# Fitting an antibody to an acidic face of a carrier domain

A surface crowded with aspartate and glutamate is awkward to cover. Carboxylates are well solvated, and a binder that strips away their water must repay them with salt bridges or hydrogen bonds. This was the problem posed by a carrier domain-containing protein from Methylobacteriaceae, and the binder was an antibody Fv. Nothing was measured at the bench: all structures and effects on binding were computed.

Target sequence: MELTDADRIEEYIAGFISKELGIPESDVDYDLNFGAFGLSSMSGMKLVGRLEEELQTKIKPSMLFENPTISKLAEAIAARGSTSNAA

Starting antibody: VH: QVQLQQSGPGLVKPSGTLSLTCAVSGASISRGTRLSWVRQSPGRGLEWIGGITYSGTTYYSPSLKSRVTMSVDQPKNQFSLHLTSVTAADTAVYYCARRYEMIEYWGQGTLVTVSS VL: DIQLTQSPSSLSVSVGDRVTITCRASQAIYKALAWYQQKPGKAPKLLLYAADELQSGVPSRFSGSGSGTDFTLTISSLQPEDFATYYCQHWGKKLFFGGGTKVEIK

The two are predicted to dock like this:
């Protein structure tokens, strides 16, 4: 699966949060700020690292703070892929 | 202004299919939109039936999952509920709802009576 | 799946009273909880999300607390328009409601 699709990236992030926090994926909300889940700064940096590995590209940690929900972060990541292809 | 307008029959025969449509005006059904159906009867309070995303991914209440389907029609800016094999226990007011970025709008409600 | 238990099921109160309603989740949900108000014949109205964030247009007499399994909705000084039924709801992919708390005039 290509992680330039915002919906696919969203599902990947939700899966990470489910495992990291030990909560069922059905309990993960895509529109609440990460702090509403209790996601720590350390866990947020793990997420960035996992996304960098999956996408084979650097992701600025500031992106997490600028896009503080699953839905917004996924959309911002997807938009980056489109922009870099437009060269 | 965003409005949700419900339509569909208010009377359904037992063992039939309850079908409702919710038309959205004033905003599109696009990425980030969360759509849901909720019902309410005197014996149950508010009961979430299920939800559907803009792209058609569905999440259903476990108690209704075997009888419920939902769909979204992005071009028509509408989403729909179908509940099969209805009984008197399905008599309720049915609501559609749309949430986008923590702003939530509800339809007017449709009383559906299951009666022979 | 998360189960939400509200208490009490009903309250008889007077205008000006402080009203407290509780919601208990069957497992920790951090702050992924919403509160709704519903008046007879009307659709529910979202009051709070993320346990304690007021929705736009909701009066400041409404407040929420909790960040685990035990959540509280408080109305600091009840107004005549606040007589209604209140529901908590878990916010996730599945949006289960609590059983409701009817707030009625004494």
């Amino acid at each position: 699966m290509e992680l330039t699709d915002a919906d696919r990236i969203e599902e990947y992030i939700a899966g990470f949060i489910s495992k990291e926090l030990g909560i069922p994926e059905s309990d993960v909300d895509y529109d609440l700020n990460f702090g509403a889940f209790g996601l720590s700064s350390m866990s947020g940096m793990k997420l960035v690292g996992r996304l960098e590995e999956e996408l084979q590209t650097k992701i600025k940690p500031s992106m997490l703070f600028e896009n503080p929900t699953i839905s917004k972060l996924a959309e911002a990541i997807a938009a980056r892929g489109s922009t870099s292809n437009a060269a | 202004q965003v409005q949700l307008q419900q339509s569909g029959p208010g009377l359904v025969k037992p063992s039939g299919t309850l079908s409702l449509t919710c038309a959205v005006s004033g905003a599109s059904i696009s990425r980030g939109t969360r759509l849901s159906w909720v019902r309410q009867s005197p014996g149950r309070g508010l009961e979430w039936i299920g939800g559907i995303t803009y792209s058609g991914t569905t999440y259903y209440s476990p108690s209704l999952k075997s009888r419920v389907t939902m769909s979204v029609d992005q071009p028509k800016n509408q989403f729909s509920l179908h509940l099969t094999s209805v009984t008197a226990a399905d008599t309720a007011v049915y609501y559609c709802a749309r949430r986008y970025e923590m702003i939530e709008y509800w339809g007017q409600g449709t009383l559906v009576t299951v009666s022979s | 799946d998360i189960q939400l238990t509200q208490s009490p099921s009903s309250l008889s109160v007077s205008v000006g009273d402080r009203v407290t309603i509780t919601c208990r989740a069957s497992q920790a949900i951090y702050k992924a909880l919403a509160w709704y108000q519903q008046k007879p014949g009307k659709a529910p109205k979202l009051l709070l999300y993320a346990a304690d964030e007021l929705q736009s247009g909701v009066p400041s007499r409404f407040s929420g607390s909790g960040s685990g399994t035990d959540f509280t909705l408080t109305i600091s000084s009840l107004q005549p328009e606040d007589f209604a039924t209140y529901y908590c709801q878990h916010w996730g992919k599945k949006l289960f409601f609590g059983g409701g708390t009817k707030v009625e005039i004494k």

Binder residues are marked HC (heavy chain) or LC (light chain), and unmarked residues belong to the target. Numbering runs sequentially along each chain.

At the start, HC Arg31 formed salt bridges with Asp7 and Glu10, HC Arg34 with Glu10 and Asp31, and HC Arg99 with Asp29. LC Lys93 paired with Glu11, while LC Tyr30 rested against Phe37. Each mutant was compared with the current lead, initially this starting antibody.

## HC Arg31→Ser and HC Arg34→Lys

Once these substitutions were adopted, the antibody was predicted to bind far more loosely, and no reliable complex emerged. The two CDR-H1 arginines had engaged Asp7, Glu10 and Asp31. Serine has no charge, and lysine lacks the broad guanidinium group that can span two carboxylates, so either change could have been responsible.

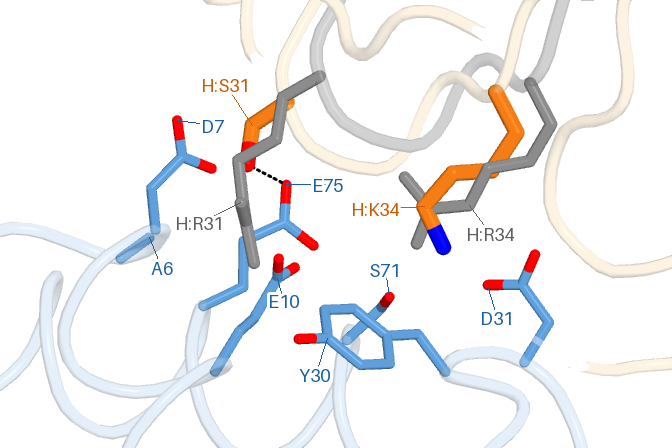
HC Arg31→Ser and HC Arg34→Lys near Asp7, Glu10 and Asp31, with old side chains gray, new ones orange and target residues blue. Throughout, dashed lines are the polar contacts of just the one model drawn; the text follows the consensus of the predictions, so the two can differ.

## HC Thr53→Ser, LC Ala32→Ser and LC Lys94→Val

The way I saw it, this trio was a predicted gain for binding, and it became the current lead. In CDR-H2, HC Ser53 hydrogen-bonded to Asp7, where threonine had found no steady partner. In CDR-L1, alanine had only grazed Leu32 and Ala36, whereas LC Ser32 bonded to Asp29. LC Val94 in CDR-L3 replaced packing against Ser26 with a backbone hydrogen bond.

HC Ser55 and HC Thr57 also bonded to Asp7, while HC Tyr54 lost that bond and HC Arg31 lost both salt bridges. Small hydroxyls apparently suited these carboxylates, though no single substitution could take the credit.

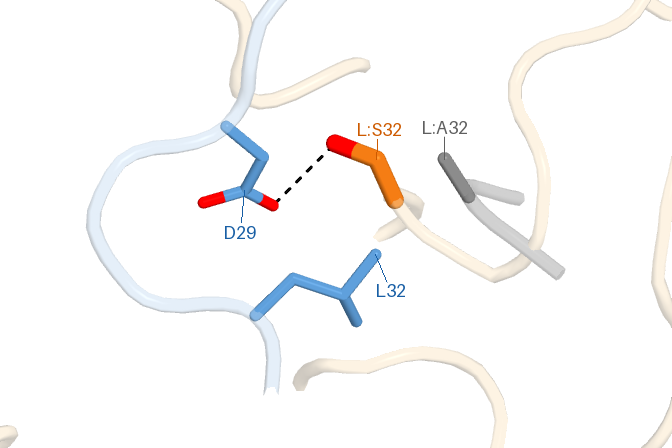
LC Ala32→Ser beside Asp29 and Leu32.

## HC Arg34→Tyr, HC Ser55→His and LC Tyr30→Glu

My guess, from the prediction, was that these substitutions greatly weakened binding. The mutant could not be placed with confidence. It gave up the arginine bridging Glu10 and Asp31 and a hydroxyl serving Asp7, and put a charge where a ring had covered the nonpolar Ile23 and Phe37.

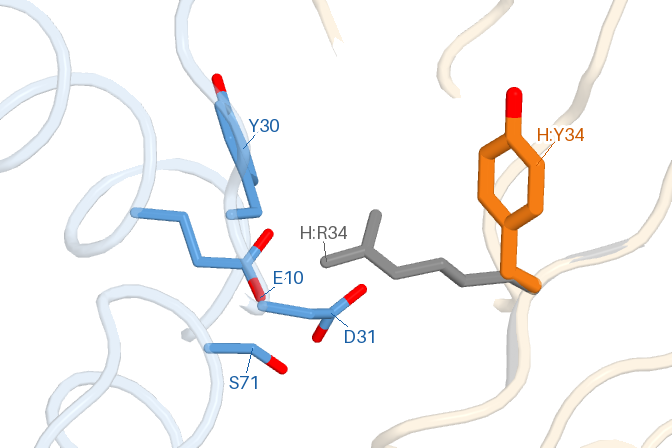
HC Arg34→Tyr overlaid on the earlier pose, near Glu10, Tyr30 and Asp31.

## HC Arg31→Leu and HC Glu101→Gly

The complex with this mutant was predicted to be much weaker than the current lead's, and its arrangement was uncertain. HC Arg31 had bonded to the Thr4 backbone and lain against Ala6 and Glu75; leucine's side chain cannot donate a hydrogen bond. HC Glu101 had merely brushed Lys72, but glycine may have loosened CDR-H3.

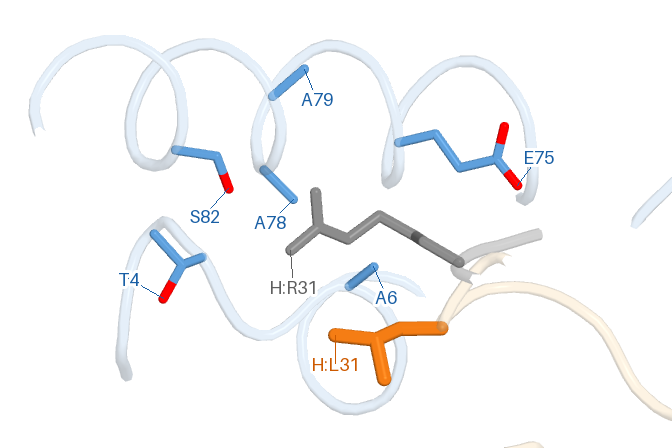
HC Arg31→Leu overlaid on the earlier pose, near Thr4, Ala6 and Glu75.

## HC Thr57→Asn, HC Met102→Lys and LC Lys93→Ala

In silico, these substitutions lowered affinity sharply and left no dependable binding mode. LC Lys93 had paired with Glu11 and Glu25, packed against Ser26 and Tyr30, and made backbone bonds to Ser26 and Val28. Alanine could keep the backbone bonds at most. The mutant also altered a hydrogen-bond donor to Asp7 and the CDR-H3 methionine lying against Asp31, so the cause stayed open.

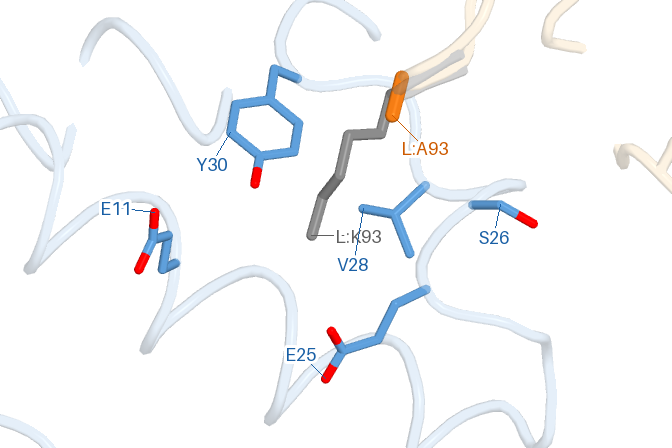
LC Lys93→Ala among Glu11, Glu25, Ser26, Val28 and Tyr30.

## LC Lys31→Tyr and LC Lys93→Ser

With this pair adopted, the modelled antibody bound far more loosely, without a trustworthy pose. LC Lys31 had only skimmed Leu32 and Ala36. At LC position 93, serine, like alanine, was probably too short to pack against Tyr30. Losing two positive charges opposite an acidic surface may also have mattered.

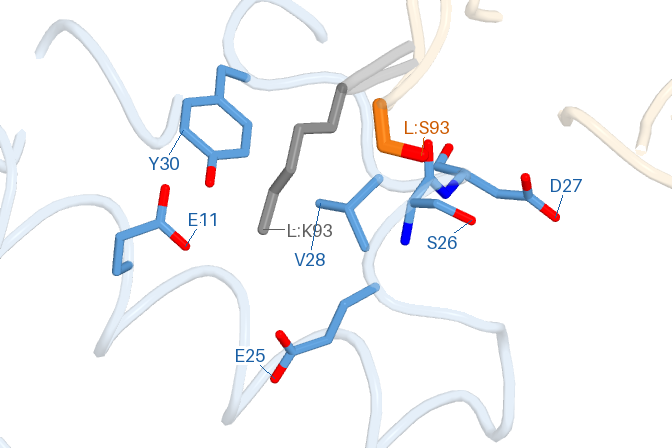
LC Lys93→Ser overlaid on the earlier pose, near Glu11, Glu25 and Tyr30.

## LC Trp91→Arg and LC Lys93→Gln

I read this pair as a predicted gain for binding, and it became the current lead. LC Gln93 gave up lysine's salt bridges but kept its backbone bonds and packing, and hydrogen-bonded to Glu25 and Tyr30. Reach and polarity therefore seemed to matter more here than charge.

LC Arg91, like the tryptophan, made only glancing contact around Val28 and Asp29, although its charge may have complemented the nearby acids. Elsewhere, HC Tyr59 bonded to Tyr30, LC Tyr30 reached Leu21, and HC Arg31 let go of Thr4.

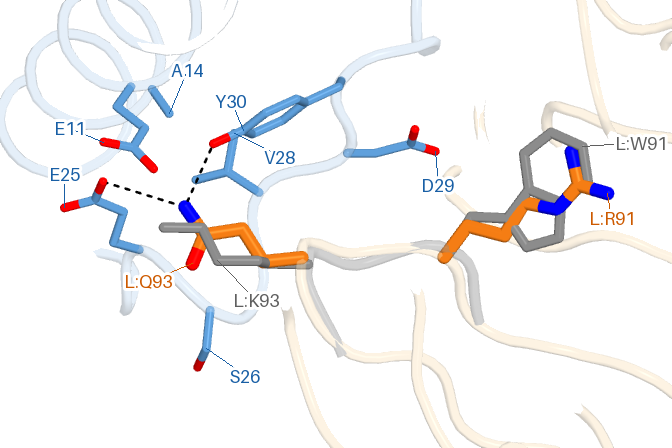
LC Trp91→Arg and LC Lys93→Gln near Glu25, Ser26, Asp29 and Tyr30.

## HC Met102→Arg and LC Gly92→Ser

The prediction suggested that these substitutions weakened binding severely, with no credible docking. Arginine might have been expected to suit Asp31, but it was perhaps too bulky for methionine's place. LC Gly92 lay alongside Ser26 through Asp29, where a side chain could have crowded the target or strained CDR-L3.

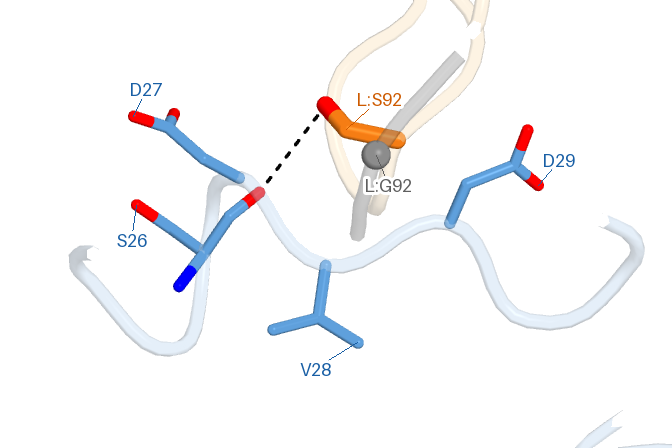
LC Gly92→Ser alongside Ser26, Asp27, Val28 and Asp29.

## HC Arg31→Ser and HC Met102→Gln

This mutant's complex was predicted to be tighter than the current lead's, and both substitutions were carried forward. HC Ser31 hydrogen-bonded to Glu75, replacing arginine's packing against Ala6, Glu75 and Ala78. HC Gln102, similar to methionine in length but polar, bonded to the Asp31 backbone. HC Arg34 gained a bond to Ser71 and HC Tyr54 one to Asp5, while LC Gln93 lost its bond to Glu25.

The same serine had appeared in the first mutant. That pointed to HC Arg34→Lys as the earlier problem, although the background had since changed.

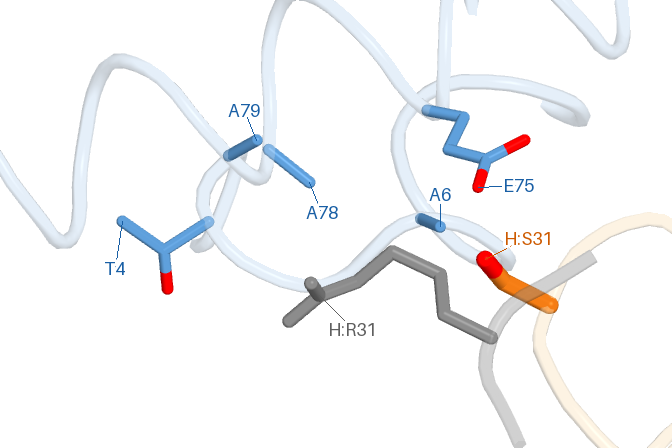
HC Arg31→Ser near Ala6, Glu75 and Ala78.

## HC Gly32→Arg and HC Thr57→Arg

In silico, this pair left affinity about the same, and it was not kept. HC Arg32 paired with Glu75, where glycine had just grazed Ser71. HC Arg57 traded threonine's hydrogen bond to Asp7 for a salt bridge with Glu11. However, HC Tyr54 lost its hold on Asp5 and Asp7. That loss, with the cost of desolvating new charges, may have cancelled the gains.

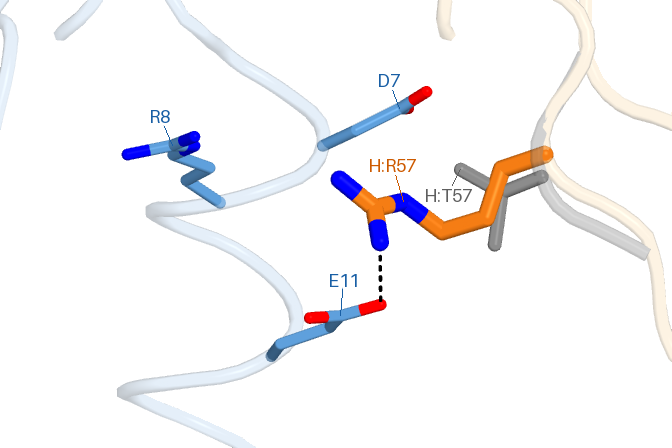
HC Thr57→Arg near Asp7, Arg8 and Glu11.

## LC Lys31→Val, LC His90→Ala and LC Gly92→Asn

Once these were introduced, predicted binding became far looser and the pose was unresolved. LC Lys31 had packed against Ala36, while LC His90 and LC Gly92 had only light contact around Asp27. Such modest contacts did not explain the result, though a second setback involving this glycine suggested that loop shape mattered.

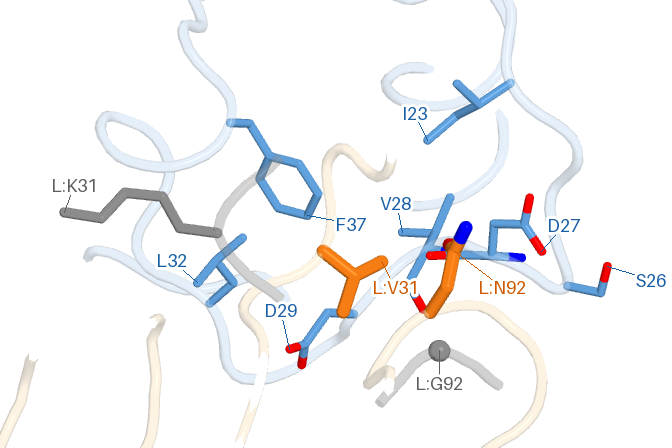
LC Gly92→Asn and LC Lys31→Val overlaid on the earlier pose, near Asp27, Asp29 and Leu32.

## HC Tyr54→Trp, LC Tyr30→Trp and LC Gln93→His

As I saw it, this trio was a large predicted loss for binding. HC Trp54 still packed on Asp7 but lacked tyrosine's bond to Asp5. LC Trp30 still covered Leu21, Ile23 and Phe37, and added a bond to the Phe37 backbone. LC His93 kept most of glutamine's contacts, except packing against Glu25. HC Arg34 lost Ser71, while LC Gln27 bonded to Asp27. These small shifts did not account for so large a drop.

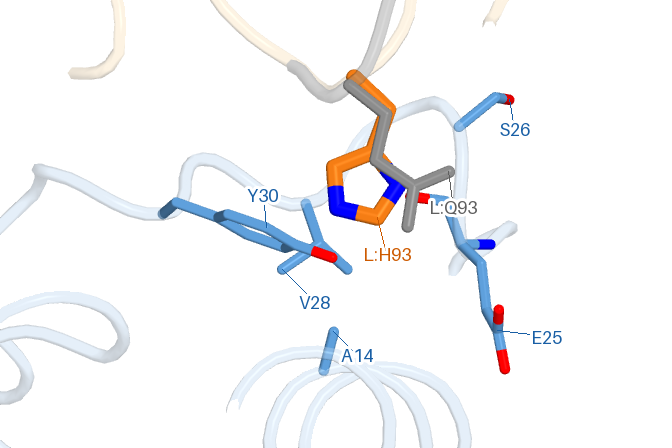
LC Gln93→His among Glu25, Ser26, Val28 and Tyr30.

## LC Ser32→Ala and LC Arg91→Leu

My guess from the model was that this pair weakened binding greatly. Alanine removed the hydrogen bond to Asp29, and leucine pressed a nonpolar group against that same carboxylate, probably a poor exchange for water. LC Tyr49 supplied a new bond to Asp29, but HC Arg34 lost Asp31 and Ser71, and HC Ser53 lost Asp7.

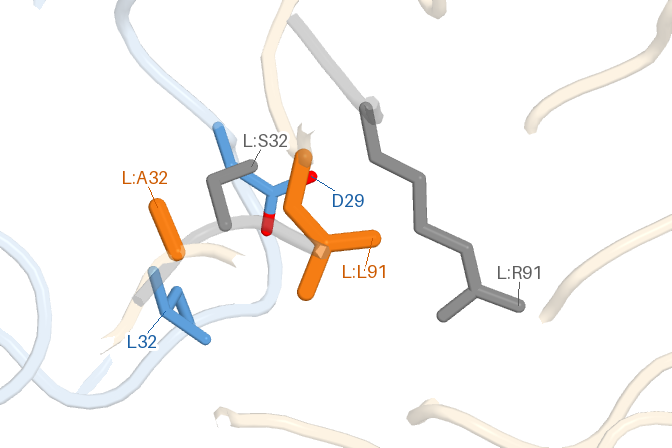
LC Arg91→Leu and LC Ser32→Ala beside Asp29 and Leu32.

## HC Arg34→Tyr and LC Arg91→Thr

The modelled complex held far less tightly than the current lead's. The antibody shifted on the target, leaving HC Tyr34 without a steady partner and LC Thr91 just brushing Gly38. Heavy-chain bonds to Asp5, Asp7 and Glu75 disappeared, as might be expected if the bridge between Glu10 and Asp31 had anchored the pose.

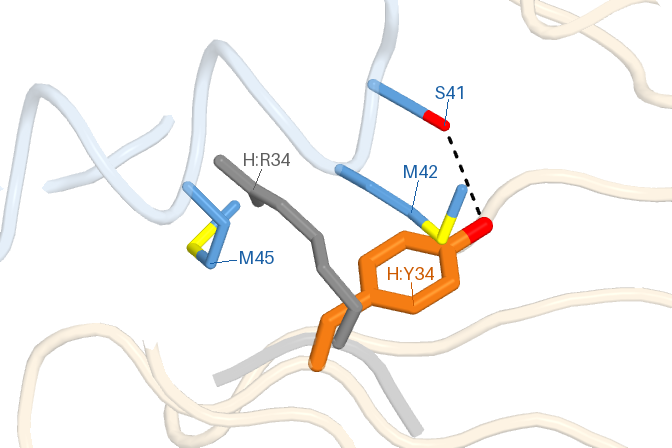
HC Arg34→Tyr near Ser41, Met42 and Met45, with the old binder overlaid on the new pose.

## HC Ser53→Asp and HC Arg99→Ser

In silico, these substitutions cut affinity steeply, and no convincing complex formed. Aspartate replaced a hydrogen-bond donor to Asp7 with a like charge, while serine removed the salt bridge that HC Arg99 by then made with Asp31. Both changes plausibly worsened the electrostatic match.

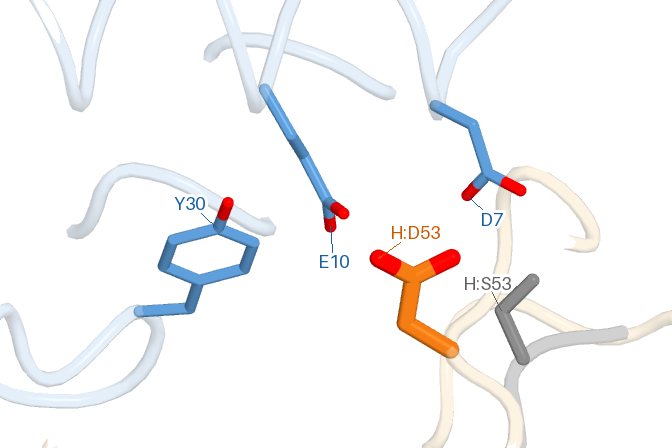
HC Ser53→Asp overlaid on the earlier pose, near Asp7, Glu10 and Tyr30.

## HC Arg34→Asn and LC Arg91→His

With this pair in place, the antibody was predicted to bind far more loosely. LC His91 bonded to Asp29 and packed against Asp31, more contact than arginine had made, and LC His90 engaged Asp27. Yet HC Asn34 held nothing steadily, forfeiting both salt bridges, and HC Ser31 and HC Tyr54 lost their partners. The light-chain gains apparently could not compensate.

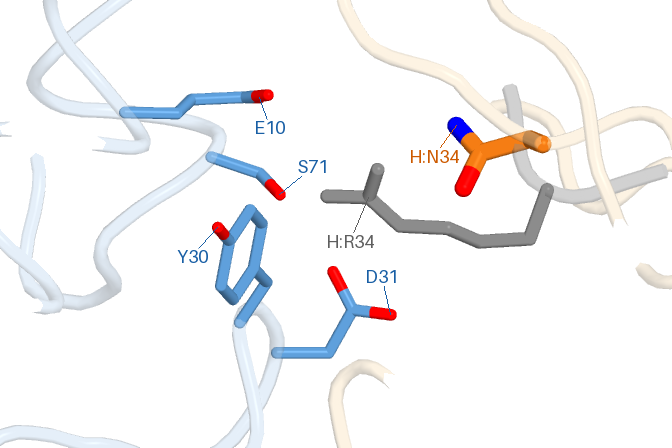
HC Arg34→Asn near Glu10, Tyr30, Asp31 and Ser71.

## The final design and the target's preferences

The best design carried HC Arg31→Ser, HC Thr53→Ser, HC Met102→Gln, LC Ala32→Ser, LC Trp91→Arg, LC Lys93→Gln and LC Lys94→Val. Its interface was modelled with confidence, and it was predicted to bind far better than the starting antibody.

Final antibody: VH: QVQLQQSGPGLVKPSGTLSLTCAVSGASISSGTRLSWVRQSPGRGLEWIGGISYSGTTYYSPSLKSRVTMSVDQPKNQFSLHLTSVTAADTAVYYCARRYEQIEYWGQGTLVTVSS VL: DIQLTQSPSSLSVSVGDRVTITCRASQAIYKSLAWYQQKPGKAPKLLLYAADELQSGVPSRFSGSGSGTDFTLTISSLQPEDFATYYCQHRGQVLFFGGGTKVEIK

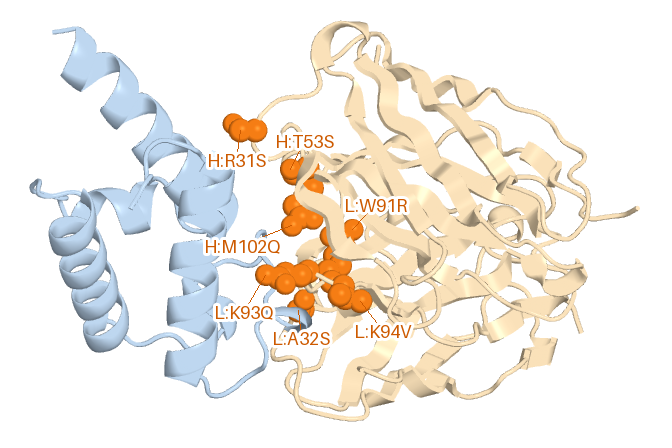
The whole final complex, with the target pale blue, the binder pale orange and side chains that differ from the start as orange spheres.

The predictions favored a few well-placed charges surrounded by neutral hydrogen-bonding groups. HC Arg34 bridged Glu10 and Asp31, supported at Asp31 by HC Arg99. Hydroxyls served the other acids: HC Ser53, HC Ser55 and HC Thr57 at Asp7, HC Tyr54 at Asp5, HC Ser31 at Glu75 and LC Ser32 at Asp29. Glutamine suited HC position 102, against the Asp31 backbone, and LC position 93, against Ser26 and Tyr30. LC Tyr30 covered the nonpolar patch of Leu21, Ile23 and Phe37.

Since substitutions always came in groups, the cautions remained inferences. The predictions disfavored replacing HC Arg34, LC Arg91 or LC Gly92, shortening LC position 93 to alanine or serine, and putting lysine or arginine at HC position 102. They also argued against an acid facing Asp7 or the nonpolar patch, and against leucine facing Asp29. Extra salt bridges at the rim brought no net predicted benefit.